The target is the anti-sigma factor antagonist from Actinoplanes: MSFLHEYEGRYPQDDLAPLVMAVRDVDAVVALAGEIDMDNAAQVRQFLDGVLQREQPRNLVIDMGEVTFLGSAGIHALLHCHTNADRLGSRLEIQHIRPQIQQVLEICGVTDMFHVSV

The starting antibody Fv, numbered sequentially along each chain, is: VH: EVQLVESGGGLVQPGGSLRLSCAASGFTFDEYFDNWVRQAPGKGLEWVSYIDSSSGLTYYADSVKGRFTISRDNAKNSLYLQMNSLRAEDTAVYYCARAYLYDVGVLVAMLFEYWGQGTLVTVSS VL: DIVMTQSPLSLPVTPGEPASISCRSSQSYVGSDVKPYPDWYLQKPGQSPQLLIYLNSKRASGVPDRFSGSGSGTDFTLKISRVEAEDVGVYYCMQKRGGFTFGQGTRLEIK

This is the structural model for those sequences.
Amino acid sequence: MSFLHEYEGRYPQDDLAPLVMAVRDVDAVVALAGEIDMDNAAQVRQFLDGVLQREQPRNLVIDMGEVTFLGSAGIHALLHCHTNADRLGSRLEIQHIRPQIQQVLEICGVTDMFHVSV
Amino acid sequence: EVQLVESGGGLVQPGGSLRLSCAASGFTFDEYFDNWVRQAPGKGLEWVSYIDSSSGLTYYADSVKGRFTISRDNAKNSLYLQMNSLRAEDTAVYYCARAYLYDVGVLVAMLFEYWGQGTLVTVSS
Amino acid sequence: DIVMTQSPLSLPVTPGEPASISCRSSQSYVGSDVKPYPDWYLQKPGQSPQLLIYLNSKRASGVPDRFSGSGSGTDFTLKISRVEAEDVGVYYCMQKRGGFTFGQGTRLEIK
Repeated sequence: MSFLHEYEGRYPQDDLAPLVMAVRDVDAVVALAGEIDMDNAAQVRQFLDGVLQREQPRNLVIDMGEVTFLGSAGIHALLHCHTNADRLGSRLEIQHIRPQIQQVLEICGVTDMFHVSV
Repeated sequence: EVQLVESGGGLVQPGGSLRLSCAASGFTFDEYFDNWVRQAPGKGLEWVSYIDSSSGLTYYADSVKGRFTISRDNAKNSLYLQMNSLRAEDTAVYYCARAYLYDVGVLVAMLFEYWGQGTLVTVSS
Repeated sequence: DIVMTQSPLSLPVTPGEPASISCRSSQSYVGSDVKPYPDWYLQKPGQSPQLLIYLNSKRASGVPDRFSGSGSGTDFTLKISRVEAEDVGVYYCMQKRGGFTFGQGTRLEIK
């Protein structure tokens, strides 16, 4: 029984909002805002990878306080960032996560992989 | 057709080691979680470990942490479980299972949709 | 740390009659705003497990509509409105929080 190929409506197409990514200080704080989905997850991953490579921070803090949606592609991007941070000796932390985003991480069983502050 | 096939099970003494393999074929998506789930004779299912295909991130149940190592060989499209310091309670049928993330409205589900046939590991003196 | 407790552990059912399987989580939620969404799996005799219900109440592809899942808080239920011979097997609930935890299983049998 294949489940992957029969899901429709997992994402309303009109849920896409502008993505904003910015480095805010020398401790490599990245602020994300808007919706993270399959249309922009690669850009999120590339941006975070670039911050890790360029800044080589002790801590990479991802402020998700203005993130209103996190889809499966976004989860994969964050997991990739976690692994790259570990490889480079950086600690990854996610801050200010909204309750809906926390729900998504809990359902997927990946919350413990991140150091998460609400 | 998609398929997962486990191998490498057998009889081993306590304290011994075994390496399980799971060959995958027919799958087209490249972002997934491969899992080991075991079932002791006459008992229920117990999740053992997963590995994320793209990042290589691993996670283990407390009961096997430090003794078992999950890994992948992408060139062979194969999943492995290296089991060391085996104990009688590790006796089980070991299944590999491939999970994907699905977007469902504002939620995301991780579904263990594909399972192999299992391979029996017996730890006995 | 979550324990998923199923009842009954053995459920003999007459074909055509309904069946109900309970699953209780040792925790009602993680944080004030996070809710459990258990999955349900069926393992037919001699077969590997198969997904039946996901996100508490949604049927996996190909699962007949006689199967339904419901519940909230710590208490969840799988119902079969009319049991058929092909429904024989062991039913597991599973919750994905801090790892993956299966209930101990409920064996459904035709009596």

All structures and outcomes here come from computation, not from experiment.

## Step 1: heavy-chain L101G/L111K

Heavy-chain L101, in CDR-H3, rests against target S72, I75, H76 and C108, while heavy-chain L111 has no consistent target contact. With L101G/L111K, predicted binding heads sharply downward.

The variant cannot be placed reliably on the target. Removing a well-packed leucine is a plausible cause, but the new lysine may also contribute. The starting design remains the incumbent, the best so far.

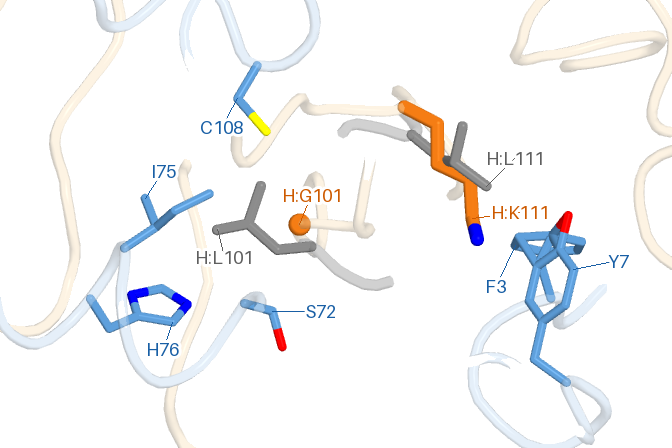
Heavy-chain L101G/L111K overlaid on the earlier pose near target S72, I75, H76 and C108, with old side chains gray, new ones orange and target residues blue. In every panel, a dashed line is a polar contact in that particular model; some don't hold up in repeat predictions, and the text doesn't count them.

## Step 2: heavy-chain S55T

In CDR-H2, S55 touches target H80. When S55T is introduced, the modelled complex is about as tight as before.

Threonine's extra methyl group extends contact to target L79 and T83, while other contacts come and go. Touching more residues need not help, and the swap is dropped.

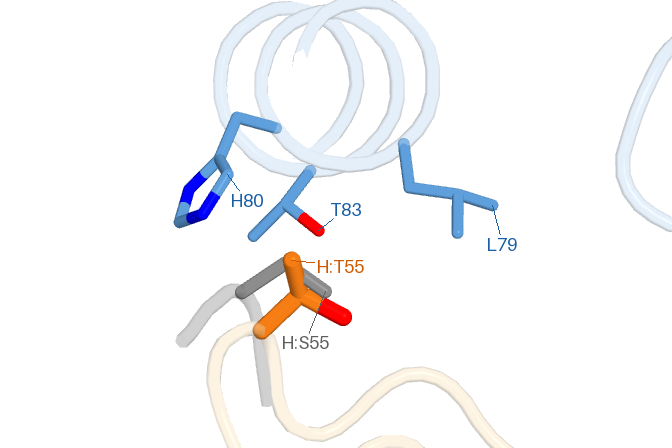
Heavy-chain S55T beside target L79, H80 and T83.

## Step 3: heavy-chain V106Y

V106, in CDR-H3, lies against target Q100 and hydrogen-bonds to it through its own backbone. As for V106Y, it is predicted to bind much like the incumbent.

Tyrosine leaves Q100 for target F69, and heavy-chain L107 picks up target Q103. The trade appears even, and valine stays.

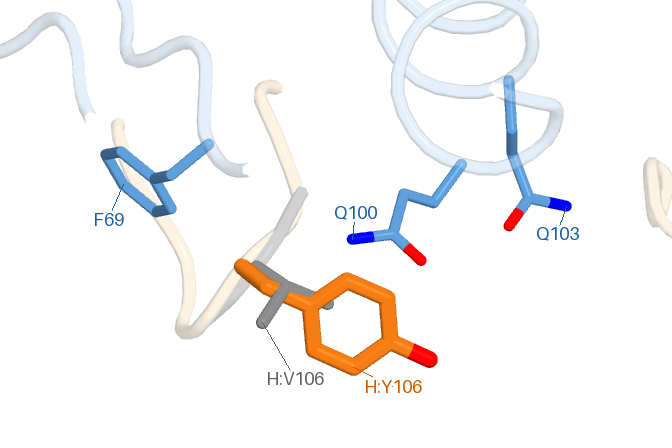
Heavy-chain V106Y with target F69, Q100 and Q103.

## Step 4: light-chain Y54V

Framework residue Y54 makes no lasting contact with the target. Should Y54V be made, recognition is expected to continue essentially unaltered.

Valine does not engage the target either, and the contact shifts elsewhere seem to cancel. The incumbent stands.

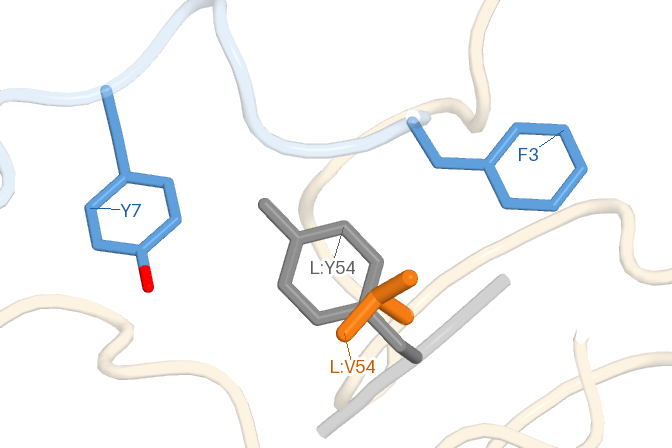
Light-chain Y54V with target F3 and Y7.

## Step 5: heavy-chain D103W

D103, in CDR-H3, hydrogen-bonds to both the backbone and the side chain of target S72. The computed binding call for D103W is a large loss.

No dependable pose emerges. Tryptophan probably fits poorly because it is bulky and cannot accept hydrogen bonds as a carboxylate does. Aspartate is retained.

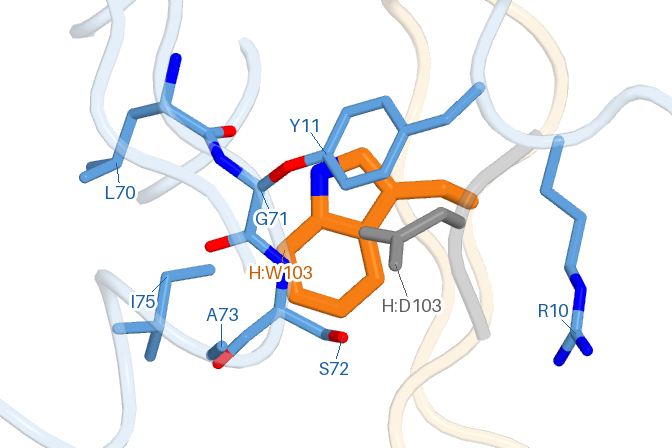
Heavy-chain D103W overlaid on the earlier pose near target G71, S72 and A73.

## Step 6: heavy-chain Y59R

Y59, in CDR-H2, leans on target M113. Y59R strengthens predicted binding.

Arginine keeps that contact and adds a salt bridge to target D112 and a hydrogen bond to the backbone of target G109. It likely suits this spot because its long stem can pack while its charged tip reaches polar partners. This variant becomes the incumbent.

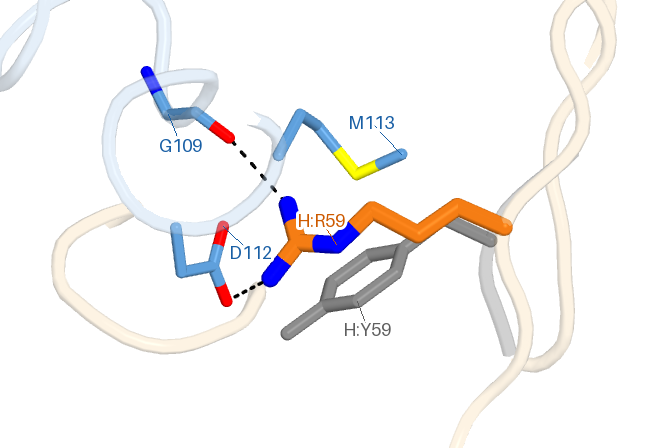
Heavy-chain Y59R with target G109, D112 and M113.

## Step 7: heavy-chain E31G/light-chain D33S

Heavy-chain E31, in CDR-H1, touches target H76, and light-chain D33, in CDR-L1, touches target P99. With both swaps, predicted binding moves neither up nor down appreciably.

The glycine backbone hydrogen-bonds to H76, while serine only grazes target P99, Q102 and Q103. Neither acidic side chain seems essential, though opposing effects could be hidden in the pair. Neither swap is kept.

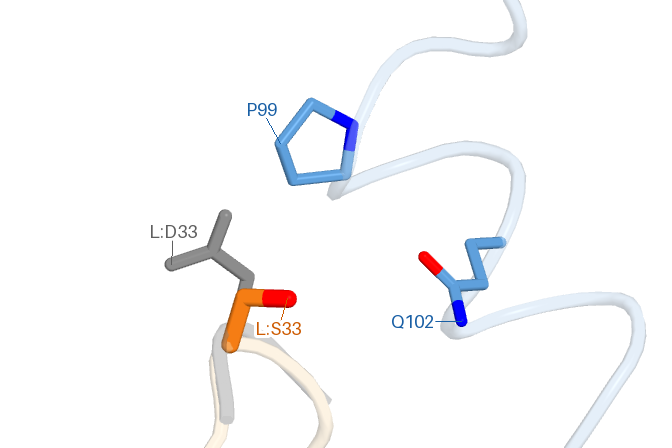
Light-chain D33S near target P99 and Q102.

## Step 8: heavy-chain V106I

V106 still has its packing and backbone hydrogen bond with target Q100. When V106I is introduced, the predicted complex is hardly different in strength.

Isoleucine preserves both interactions. Together with the tyrosine result, this suggests a tolerant position where extra bulk earns little. The incumbent keeps valine.

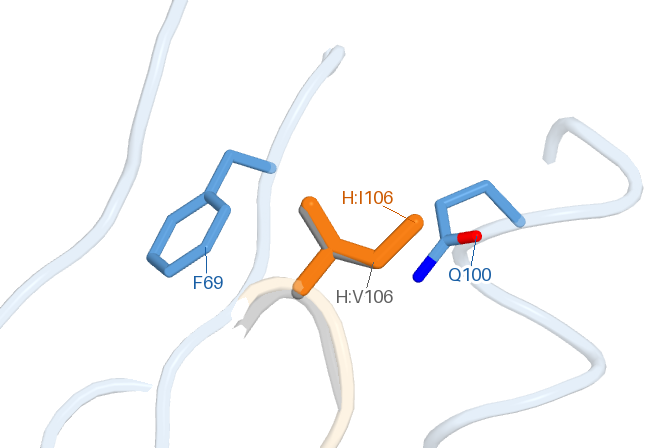
Heavy-chain V106I beside target F69 and Q100.

## Step 9: heavy-chain D52H

D52, in CDR-H2, only brushes target H76 and L79. With D52H, the antibody is predicted to bind more tightly.

Histidine hydrogen-bonds to H76 and sits against both residues. Its ring probably fills the space better and makes a better neighbor for leucine than a charged carboxylate does. Heavy-chain F33 loses touch with target H76, and heavy-chain V106 loses its hydrogen bond. D52H joins Y59R in the incumbent.

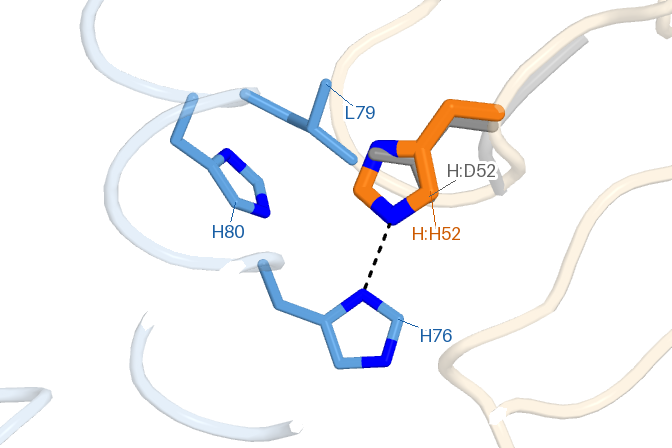
Heavy-chain D52H with target H76, L79 and H80.

## Step 10: heavy-chain V108F

V108, in CDR-H3, nestles among target G71, S72, I75, V104 and C108. Should V108F be made, recognition is expected to deteriorate severely.

Phenylalanine retains most of these neighbors and gains a backbone hydrogen bond to target Q103, but loses C108. Heavy-chain L101 and L107 also part from target H76 and I107, respectively. The ring is probably too large for the hollow and displaces the loop, and the swap is discarded.

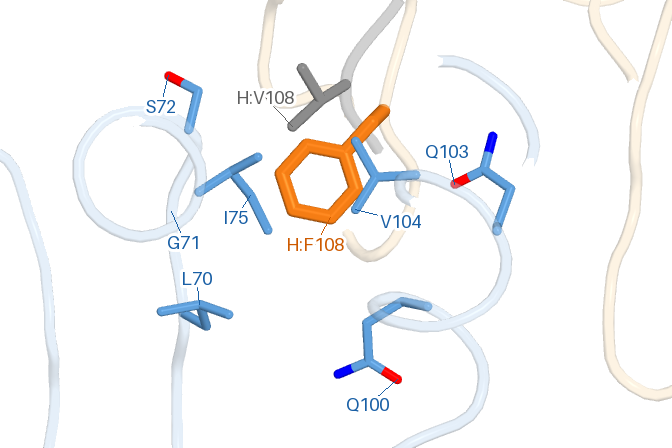
Heavy-chain V108F among target G71, S72, I75, Q103 and V104.

## Step 11: heavy-chain L57M

In the incumbent, L57 of CDR-H2 contacts target H82 and M113. The computed call for L57M is no real change in binding.

Methionine keeps both and also reaches target L79. Either hydrophobic side chain apparently serves, and leucine stays.

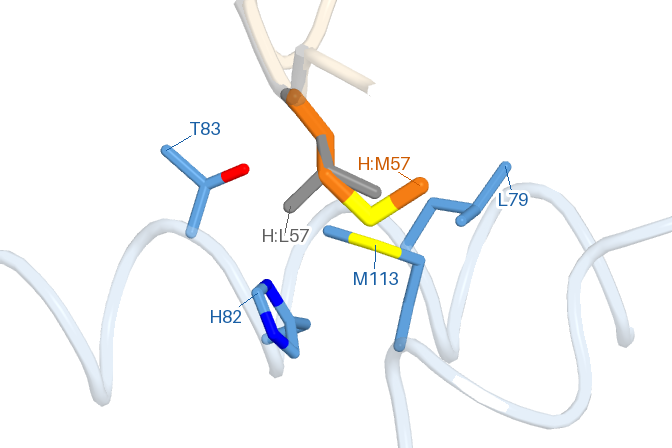
Heavy-chain L57M with target L79, H82, T83 and M113.

## Step 12: heavy-chain Y50K/S55N

Both positions lie in CDR-H2. Y50 skims target G109, V110 and M113, while S55 touches target H80 and makes a backbone hydrogen bond to target T83. Y50K/S55N strengthens modelled binding.

Lysine forms a salt bridge with target D112, hydrogen-bonds to the G109 backbone and lies along M113, while heavy-chain R59 gives up its own bridge to D112. Asparagine has only a glancing contact with target R87, and heavy-chain E31 gains a hydrogen bond to H80. The contacts point toward lysine as the cause, but neither swap is tested alone. Both enter the incumbent.

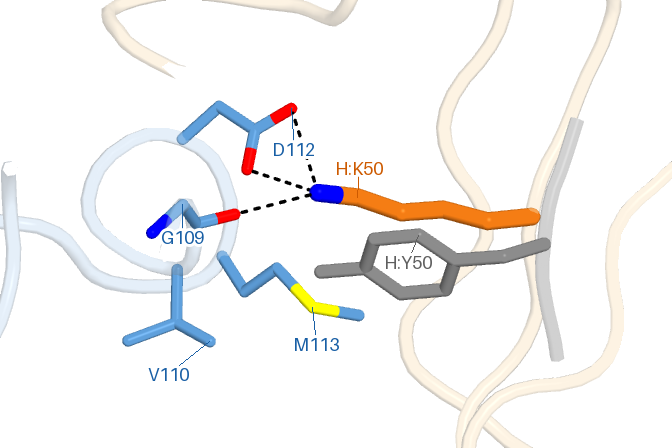
Heavy-chain Y50K with target G109, V110, D112 and M113.

## Step 13: light-chain S32I

S32, in CDR-L1, has no stable partner on the target. With S32I, predicted binding stays about level.

Isoleucine finds no partner either, so its added hydrophobic surface presumably goes unused. The swap is set aside.

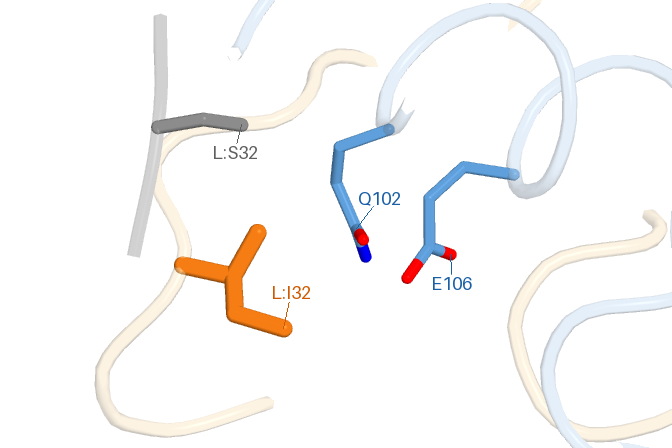
Light-chain S32I near target Q102 and E106, with the earlier binder overlaid on the new pose.

## Step 14: heavy-chain E31N

E31 now touches target H76 and H80 and hydrogen-bonds to the latter. When E31N is introduced, the complex is predicted to be about equally tight.

Asparagine keeps the H76 contact and the H80 hydrogen bond, suggesting that the negative charge is dispensable. The incumbent is unchanged.

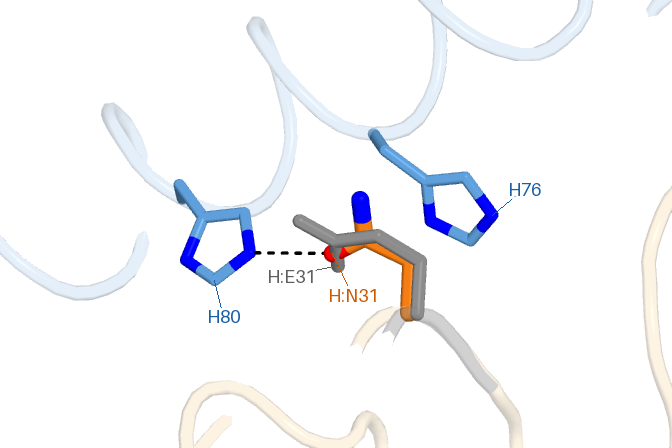
Heavy-chain E31N beside target H76 and H80.

## The resulting design

The best design overall carries heavy-chain Y50K/D52H/S55N/Y59R and is predicted to bind far better than the start: VH: EVQLVESGGGLVQPGGSLRLSCAASGFTFDEYFDNWVRQAPGKGLEWVSKIHSSNGLTRYADSVKGRFTISRDNAKNSLYLQMNSLRAEDTAVYYCARAYLYDVGVLVAMLFEYWGQGTLVTVSS VL: DIVMTQSPLSLPVTPGEPASISCRSSQSYVGSDVKPYPDWYLQKPGQSPQLLIYLNSKRASGVPDRFSGSGSGTDFTLKISRVEAEDVGVYYCMQKRGGFTFGQGTRLEIK

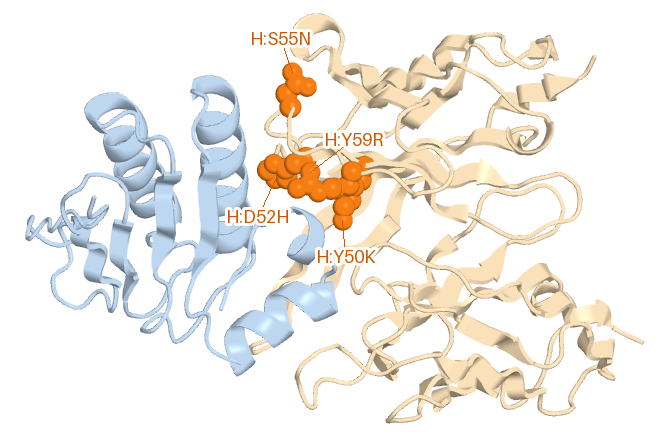
The whole final complex, with the target pale blue, the binder pale orange and side chains that differ from the start as orange spheres.

## What this target wants

The predictions favor keeping the heavy-chain CDR-H3 core: hydrophobic L101 and compact V108 against target I75 and C108, and a small hydrogen-bond acceptor, D103, at target S72.

The predicted gains come in heavy-chain CDR-H2. Histidine is favored at 52, facing target H76 and L79. Long, positive side chains are favored at 59 and probably 50, near target D112, M113 and the G109 backbone. Heavy-chain 57 accepts leucine or methionine, while heavy-chain 31, 55 and 106 and the light-chain positions tested appear tolerant.

The predictions argue against large aromatics at heavy-chain 103 or 108, and against pairing glycine at heavy-chain 101 with lysine at 111.